Engineer: The target is a bacterial Mor transcription activator domain-containing protein: MDLSHSWGKGYDPVHELMRAIILRAVEDYNSKGELKEEAIEYMNSEEEEYIFSFRAICRRFGFDPDKTRYAIMNAQHRISTRRRAA

The starting antibody Fv, numbered sequentially along each chain, is: VH: EVQLVQSGAEVKKPGSSVKVSCKASGGSISSYAYSWVRQAPGQGLEWMGGIILFLGRTNYAQKFQGRVTITADESTSTAYMELSSLRSEDTAVYYCARSPRIPDLGLHSWGQGTLVTVSS VL: NFMLTQPHSVSESPGKTVTISCTRSSGSIGDLLFYWYQQRPGSAPTTVIYRNNKRPSGVPDRFSGSIDSSSNSASLTISGLKTEDEADYYCQSFDISSLLPVFGGGTKLTVL

A model of the two together, with the target as the first chain:
């Protein structure tokens, strides 16, 4: 899928959504209960064919999914909802 | 399984506005996206607009741009759709629908529908 | 943007299999994700297929979804057709560039 072809310069709503999905997963991971459990399942999934899967988003931004997951799950002093690069 | 409960049926005059509510059962709605979809008598589903809460983004179908306003109140777990300058052709059942969870933006849970009748 | 075209109606006998198509008007279907909604008369829609071929909890496994790149179509297949399957069926996908949903026009399934 070639997303750069479909937009004007300076705006990329699919990438904004991808970032928001990752940041929400970080926030859910730092919460409790069902939200945390679903965030763990999401980040641990091996699925990569779905454009918004954790692995696909990491690849799209040039990050290693396994290193990124590890960083998110071990970032105890990073209590920001902003997405962090691996 | 979330329950989406919409406000009751309304009868409106042309030129007025209607605001339909959609209350979600359970906790936070911040991980979800909502859509508003209407269905005129005997017709198919027509997407009007939606709000992606975890992105903070509202999108409207071009046909409704300028007449529709979609909002949400996270403290009450309620999404709203307001349609202004009503015409007789706006007579329809209005549905809210919600994504199941990030990362899926498809519609999974649907409200029961709200009949809005626009007549003189 | 693109359009999704569905047959206006299909019919089939109980116990048989029916397939409802959803064809993309322009551009390749291969990058899209498809959702299928069932609407029984007088009722709100319900989701029977999400992300091309997955079923929500409670949806019977006789409902299945598929993608066919050669015909540029998504399909909903209902096997072992029951009278309660008589409904309108809508496909939906997204225009990736705008994140806007695109709905098909709907297909009325009659179970004879």
């Amino acid at each position: 899928m070639d997303l750069s072809h479909s937009w004007g310069k300076g705006y990329d709503p699919v990438h904004e959504l991808m970032r928001a999905i990752i940041l929400r997963a970080v926030e859910d991971y730092n919460s409790k209960g069902e939200l945390k459990e679903e965030a763990i399942e999401y980040m641990n999934s091996e699925e990569e064919e779905y454009i918004f899967s954790f692995r696909a988003i990491c690849r799209r931004f040039g990050f290693d999914p396994d290193k990124t997951r590890y960083a998110i799950m071990n970032a105890q002093h990073r209590i920001s909802t902003r997405r962090r690069a691996a | 399984e979330v329950q989406l409960v919409q406000s009751g049926a309304e009868v409106k005059k042309p030129g007025s506005s209607v605001k339909v509510s959609c209350k979600a059962s359970g906790g936070s709605i911040s991980s979800y996206a909502y859509s508003w979809v209407r269905q005129a008598p005997g017709q198919g589903l027509e997407w009007m607009g939606g709000i992606i809460l975890f992105l903070g983004r509202t999108n409207y179908a071009q046909k409704f741009q300028g007449r529709v306003t979609i909002t949400a109140d996270e403290s009450t777990s309620t999404a709203y759709m307001e349609l202004s300058s009503l015409r007789s052709e706006d007579t329809a059942v209005y549905y809210c629908a919600r994504s199941p969870r990030i990362p899926d933006l498809g519609l999974h849970s649907w409200g029961q529908g709200t009949l809005v009748t626009v007549s003189s | 943007n693109f359009m999704l075209t569905q047959p206006h109606s299909v019919s089939e006998s109980p116990g048989k299999t029916v397939t409802i198509s959803c064809t993309r008007s322009s551009g390749s279907i291969g990058d899209l994700l498809f959702y299928w909604y069932q609407q029984r008369p007088g009722s709100a829609p319900t989701t029977v297929i999400y992300r091309n071929n997955k079923r929500p909890s409670g949806v019977p496994d006789r409902f299945s979804g598929s993608i066919d790149s050669s015909s540029n179509s998504a399909s909903l297949t209902i096997s072992g057709l029951k009278t309660e399957d008589e409904a309108d069926y809508y496909c939906q996908s997204f225009d990736i560039s705008s994140l806007l949903p695109v709905f098909g026009g709907g297909t009325k399934l009659t179970v004879l």

Analyst: Every structure and binding outcome here is a prediction from modelled complexes, not a measurement.

Engineer: What's light-chain P101Y likely to do to binding?

Analyst: Likely enhance it greatly, so this variant becomes the parent, the design that the next step builds on. Neither proline nor tyrosine at this CDR-L3 position keeps a lasting contact with the target. Elsewhere, heavy-chain Ile102 gains target Ala25 and Tyr42, light-chain Ile96 gains target Phe52, and heavy-chain Leu55 loses target Glu16. The benefit may be indirect, through how the loops settle.

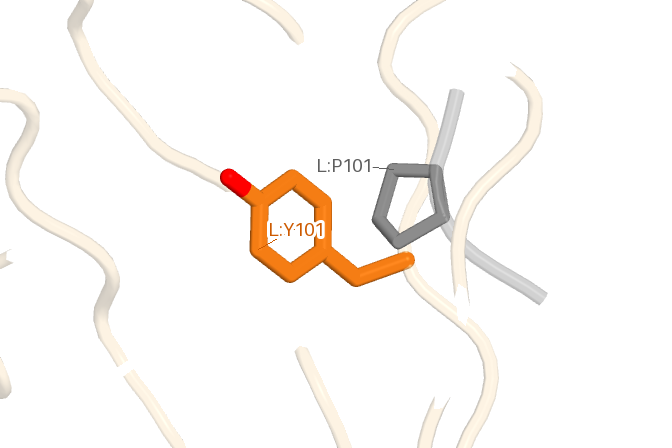
Light-chain P101Y, with the old side chain gray and the new one orange; target residues, otherwise blue, are too distant to appear. Each close-up shows one of several predicted models, with close polar atoms joined by dashes; some don't hold up in repeat predictions, and the text doesn't count them.

Engineer: Is the light-chain L33Y variant a stronger binder than the parent?

Analyst: No, it's predicted to be weaker, and the parent stays. Leu33 in CDR-L1 rests against target Tyr50. Tyrosine keeps that contact and adds a hydrogen bond to target Glu47, so the contacts alone don't explain the decline.

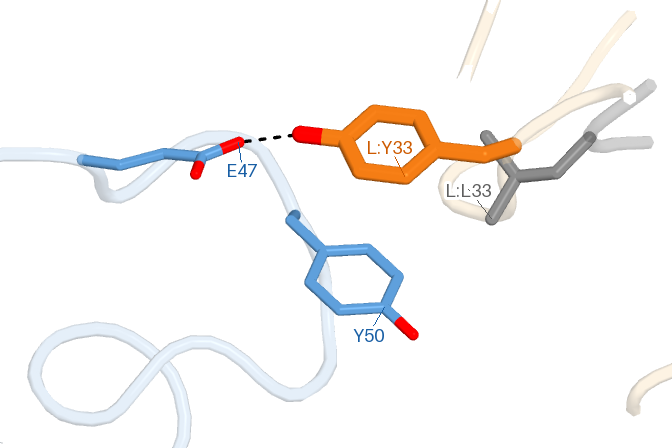
Light-chain L33Y beside target Glu47 and Tyr50.

Engineer: I'm deciding whether to order light-chain R51V. Does it bind better or worse than the parent?

Analyst: Much worse in the prediction, so arginine stays. Arg51 in CDR-L2 forms a salt bridge with target Glu47 and lies against target Tyr50. Valine still meets the ring but has no charge to pair with the acid, which probably hurts. The hydrogen bond from heavy-chain Ser31 to target Asp28 also goes, as does light-chain Ile96's contact with target Phe52.

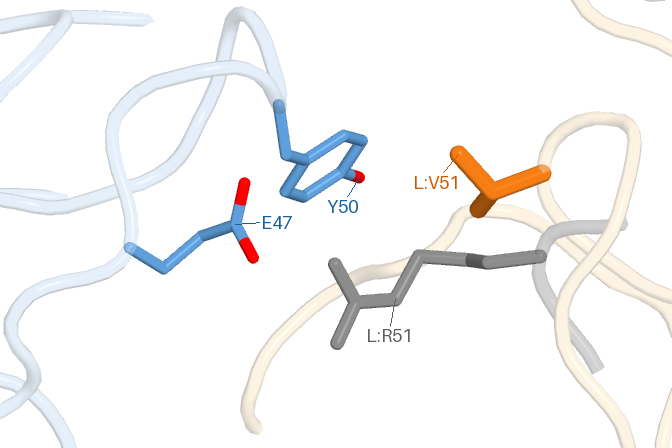
Light-chain R51V with target Glu47 and Tyr50.

Engineer: How would you characterise the impact of heavy-chain S30E with light-chain I96Y on the bound state?

Analyst: The modelled bound state is destabilised, and neither is kept. In CDR-H1, Ser30 only grazes target Arg24, whereas glutamate makes a salt bridge with it. In CDR-L3, Ile96 touches target Val14, Ile51 and Phe52, and tyrosine gives up Ile51. Heavy-chain Leu55 also loses target Leu17. Lost nonpolar packing may outweigh the new charge pair, but neither replacement can be singled out.

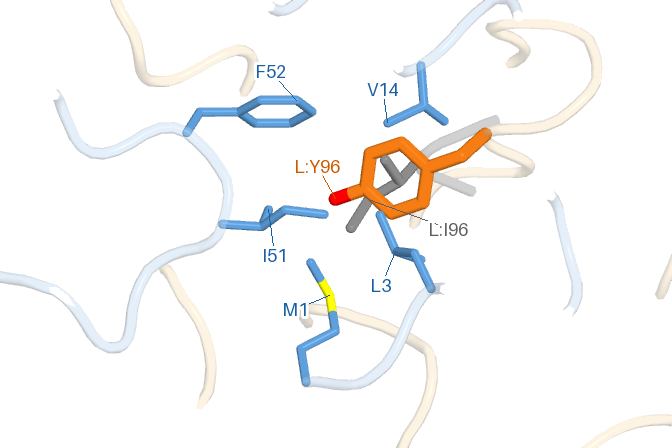
Light-chain I96Y among target Met1, Leu3, Val14, Ile51 and Phe52.

Engineer: What's heavy-chain L55I likely to do?

Analyst: Likely diminish binding, so leucine remains. Leu55 in CDR-H2 sits on target Leu17 and Ala20; isoleucine meets Glu16 and Leu17, and the binder shifts. Heavy-chain Ser31 loses target Arg24 and Asp28. Heavy-chain Ile102 gains a backbone hydrogen bond to target Arg24, but heavy-chain Arg101 stops packing against target Glu38 and presses on that same arginine, bringing like charges together. Isoleucine's branching next to the backbone may fit this helix poorly.

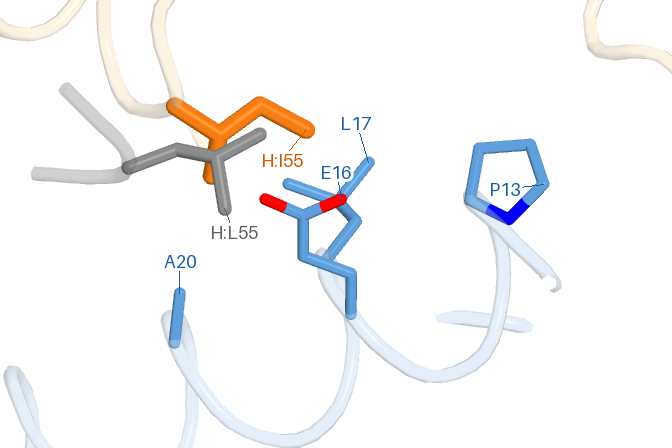
Heavy-chain L55I with target Pro13, Glu16, Leu17 and Ala20.

Engineer: Is heavy-chain P103G a stronger binder than the parent?

Analyst: Yes, it's predicted to be stronger, and it becomes the parent. Pro103 in CDR-H3 nestles against target Tyr42, Tyr50 and Phe52, with a backbone hydrogen bond to Tyr50. Glycine retains only that bond. Heavy-chain Tyr32 picks up target Leu35, while heavy-chain Leu55 loses target Leu17 and heavy-chain Arg101 loses its salt bridge to target Glu38. These contacts don't readily explain a gain; perhaps glycine lets the loop relax.

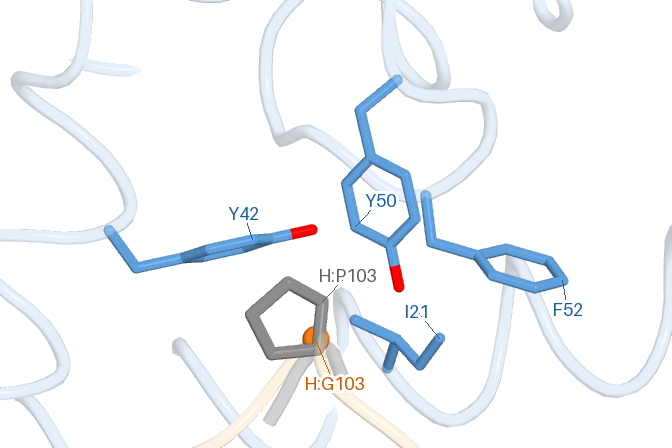
Heavy-chain P103G near target Ile21, Tyr42, Tyr50 and Phe52.

Engineer: Suppose I order light-chain D31Y together with light-chain L33Y. Better or worse?

Analyst: Worse; predicted binding drops sharply, and the parent stands. Asp31 in CDR-L1 has no stable partner on the target, and tyrosine there merely brushes target Glu49 and Ile51. Tyr33 again keeps target Tyr50 and hydrogen-bonds to Glu47. Heavy-chain Leu55 gains target Glu16 and Leu17, and heavy-chain Arg57 gains target Pro13. None of these additions accounts for the drop.

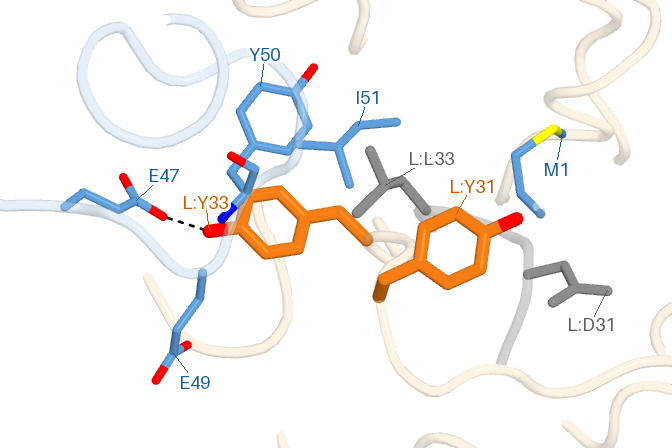
Light-chain D31Y and L33Y with target Met1, Glu47, Glu49, Tyr50 and Ile51.

Engineer: How does light-chain L33Y alone affect this parent's bound state?

Analyst: It's strongly destabilised in the model, so Leu33 stays. Tyrosine still lies on target Tyr50, now hydrogen-bonding to the backbone of target Glu49. Heavy-chain Leu55 gains target Glu16 and Leu17, while heavy-chain Tyr32 loses target Leu35. This replacement could therefore account for the previous step's loss by itself. The site may accommodate leucine more comfortably than a larger, polar-tipped ring.

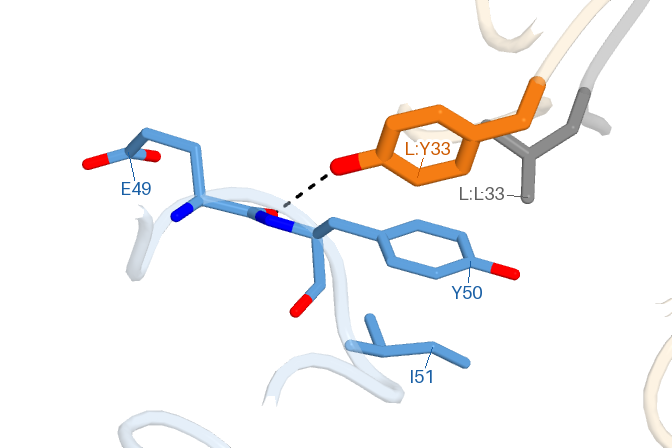
Light-chain L33Y beside target Glu49, Tyr50 and Ile51.

Engineer: What are light-chain D31Y and I96L likely to do together?

Analyst: Likely enhance binding, and both pass into the parent. Where Asp31 had no lasting contact, Tyr31 rests on target Ile51 and hydrogen-bonds to the backbone of target Glu49 and Ile51. Leu96 keeps isoleucine's contact with target Phe52 but loses Val14. A neutral ring plausibly suits this acidic target loop better than aspartate, though the credit belongs to the pair.

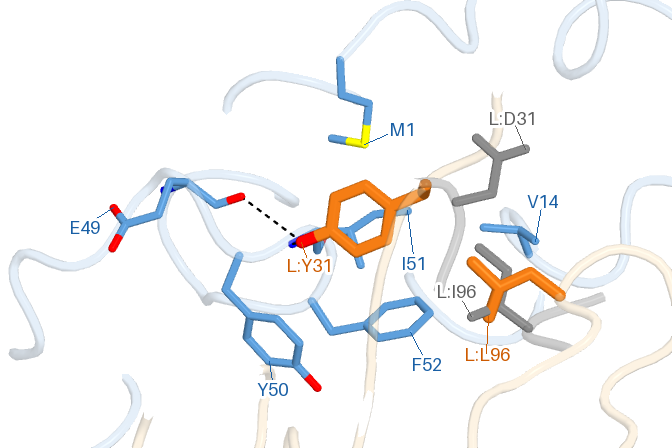
Light-chain D31Y and I96L with target Met1, Val14, Glu49, Tyr50, Ile51 and Phe52.

Engineer: Does heavy-chain F54L with light-chain R51L make a stronger binder?

Analyst: No, a far weaker one by prediction, and both are dropped. Phe54 in CDR-H2 spans target Leu17, Ala20, Ile21 and Arg24; the smaller leucine misses Leu17. Light-chain Leu51 keeps target Tyr50 but forfeits the Glu47 salt bridge. Among other rearrangements, heavy-chain Ser31 loses target Arg24 and Asp28, and heavy-chain Leu55 loses target Ala20. The result echoes light-chain R51V, but this step can't separate the two replacements.

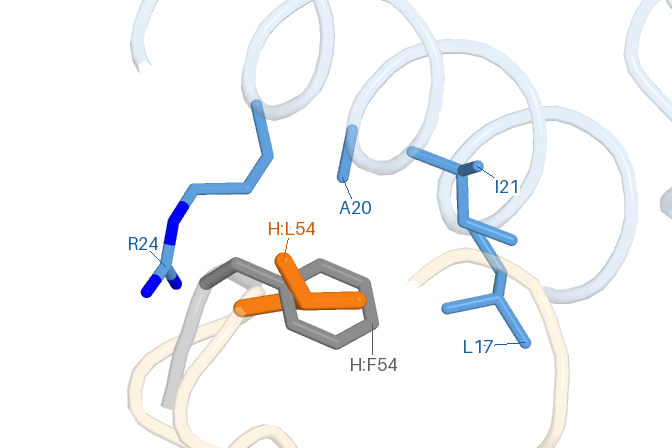
Heavy-chain F54L with target Leu17, Ala20, Ile21 and Arg24.

Engineer: I'm considering ordering heavy-chain I102L. Does it bind better or worse?

Analyst: Worse; computed binding drops, so isoleucine is retained. Ile102 in CDR-H3 contacts target Ile21, Arg24 and Tyr42. Leucine trades Ile21 for Ala25, which may offer a poorer hydrophobic fit.

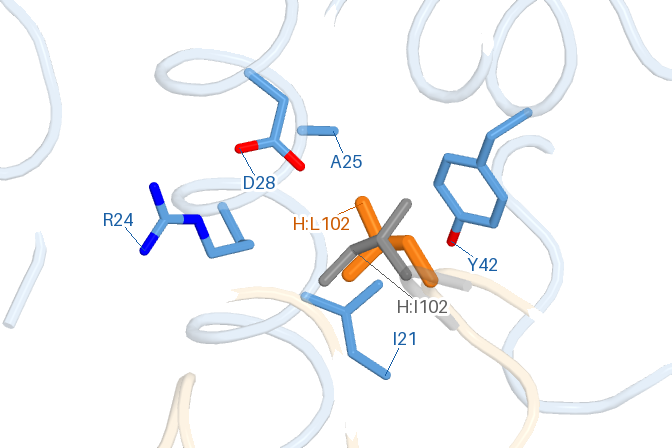
Heavy-chain I102L among target Ile21, Arg24, Ala25, Asp28 and Tyr42.

Engineer: What impact does heavy-chain S28M have on the bound state?

Analyst: It's predicted to be destabilised, and the parent is unchanged. Ser28 in CDR-H1 hardly reaches target Leu35, while methionine settles against it. That looks favourable, so the contacts leave this result unexplained.

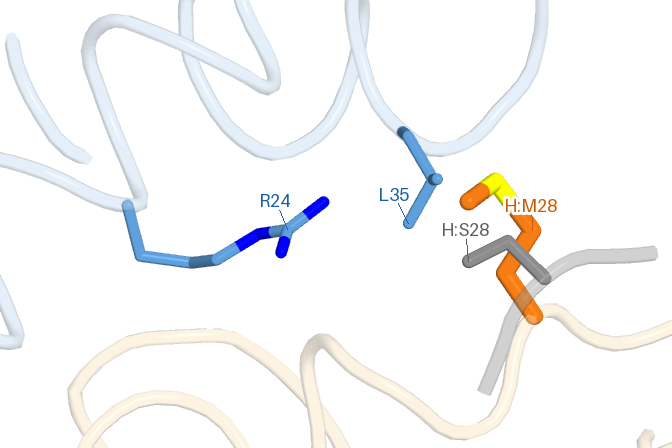
Heavy-chain S28M near target Arg24 and Leu35.

Engineer: What's heavy-chain Y32W likely to do to binding?

Analyst: Likely diminish it severely, so tyrosine stays. Tyr32 in CDR-H1 skims target Leu35 and Glu38. Tryptophan instead lies across target Leu17, Ala20, Ile21 and Arg24, the patch heavy-chain Phe54 already covers. Phe54 swaps target Leu17 for Leu23, heavy-chain Ile102 adds target Ala25 and Ala39, and heavy-chain Ser31 loses target Arg24 and Asp28. The larger ring seems to displace well-placed neighbours.

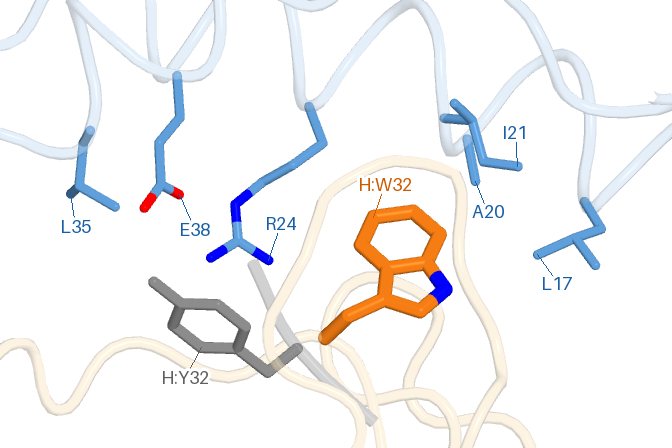
Heavy-chain Y32W with target Leu17, Ala20, Ile21, Arg24, Leu35 and Glu38.

Engineer: Is heavy-chain S31Y stronger than the parent?

Analyst: No, it's expected to be much weaker, and serine remains. Ser31 in CDR-H1 touches target Arg24 and hydrogen-bonds to Asp28; tyrosine keeps only Arg24. Heavy-chain Ile102 leaves target Ile21 for Asp28 and Ala39, and light-chain Tyr31 loses its bond to the backbone of target Ile51. Serine probably places its hydroxyl at a distance the long ring can't match.

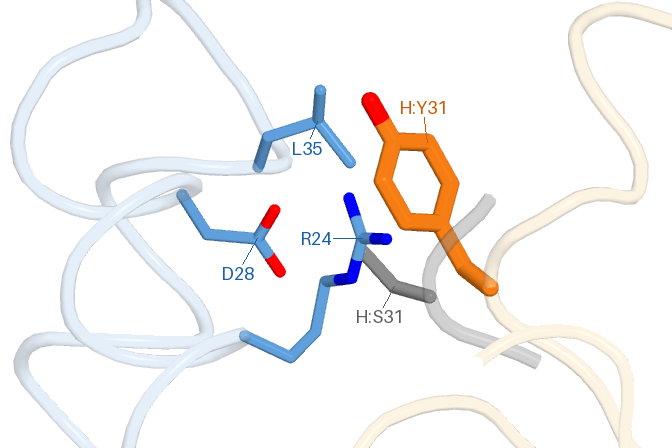
Heavy-chain S31Y beside target Arg24, Asp28 and Leu35.

Engineer: If I order heavy-chain L55I on the current parent, does it bind better or worse?

Analyst: Worse; predicted binding drops, and it isn't kept. Leu55 now covers target Glu16, Leu17 and Ala20, whereas isoleucine reaches only Ala20. Losing on two different parents suggests that side-chain shape matters here beyond hydrophobicity.

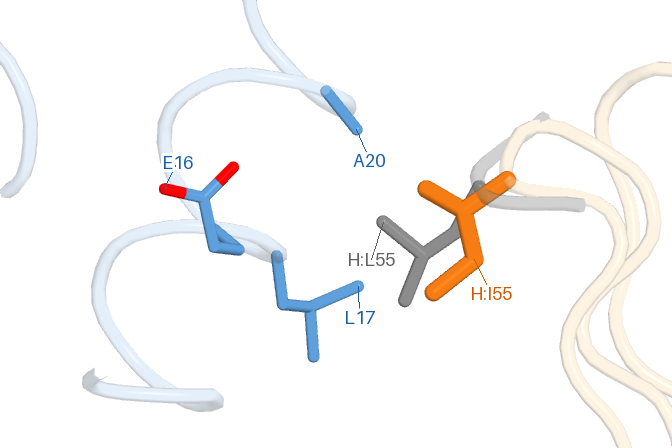
Heavy-chain L55I with target Glu16, Leu17 and Ala20.

Engineer: Which design comes out best overall?

Analyst: The one carrying heavy-chain P103G and light-chain D31Y, I96L and P101Y, predicted to bind far better than the start: VH: EVQLVQSGAEVKKPGSSVKVSCKASGGSISSYAYSWVRQAPGQGLEWMGGIILFLGRTNYAQKFQGRVTITADESTSTAYMELSSLRSEDTAVYYCARSPRIGDLGLHSWGQGTLVTVSS VL: NFMLTQPHSVSESPGKTVTISCTRSSGSIGYLLFYWYQQRPGSAPTTVIYRNNKRPSGVPDRFSGSIDSSSNSASLTISGLKTEDEADYYCQSFDLSSLLYVFGGGTKLTVL

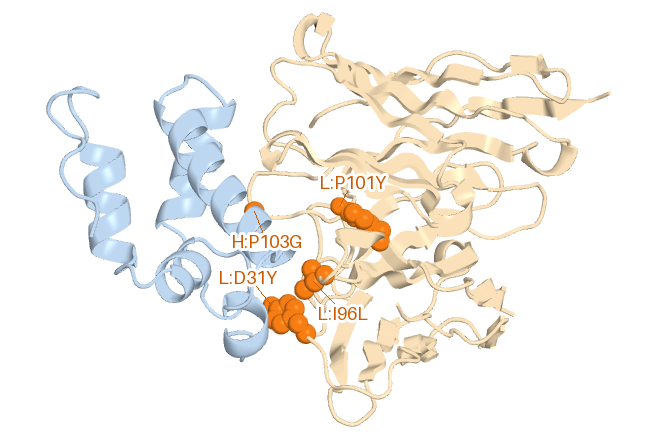
The whole final complex, with the target pale blue, the binder pale orange and side chains that differ from the start as orange spheres.

Engineer: What does this target want from a binder?

Analyst: Along the target helix from Glu16 to Arg24, the predictions favor closely fitted hydrophobic side chains: heavy-chain Phe54, Leu55 and Ile102. Heavy-chain Leu105 on target Leu17 and light-chain Leu99 on target Pro13 extend that surface, though neither is varied. Small, polar heavy-chain Ser31 supplies the hydrogen bond to target Asp28.

At the target loop from Glu47 to Phe52, they favor a positive charge, light-chain Arg51, opposite Glu47. Target Tyr50 takes compact light-chain Leu33 against it and a backbone hydrogen bond from heavy-chain Gly103. Light-chain Tyr31 and Leu96 are favored as a pair, and light-chain Tyr101 helps without steady target contact.

They argue against tyrosine at light-chain 33, uncharged aliphatic residues at light-chain 51, the bulkier residues tried at heavy-chain 28, 31 and 32, and exchanging leucine and isoleucine at heavy-chain 55 or 102. An added contact alone is no assurance of better predicted binding.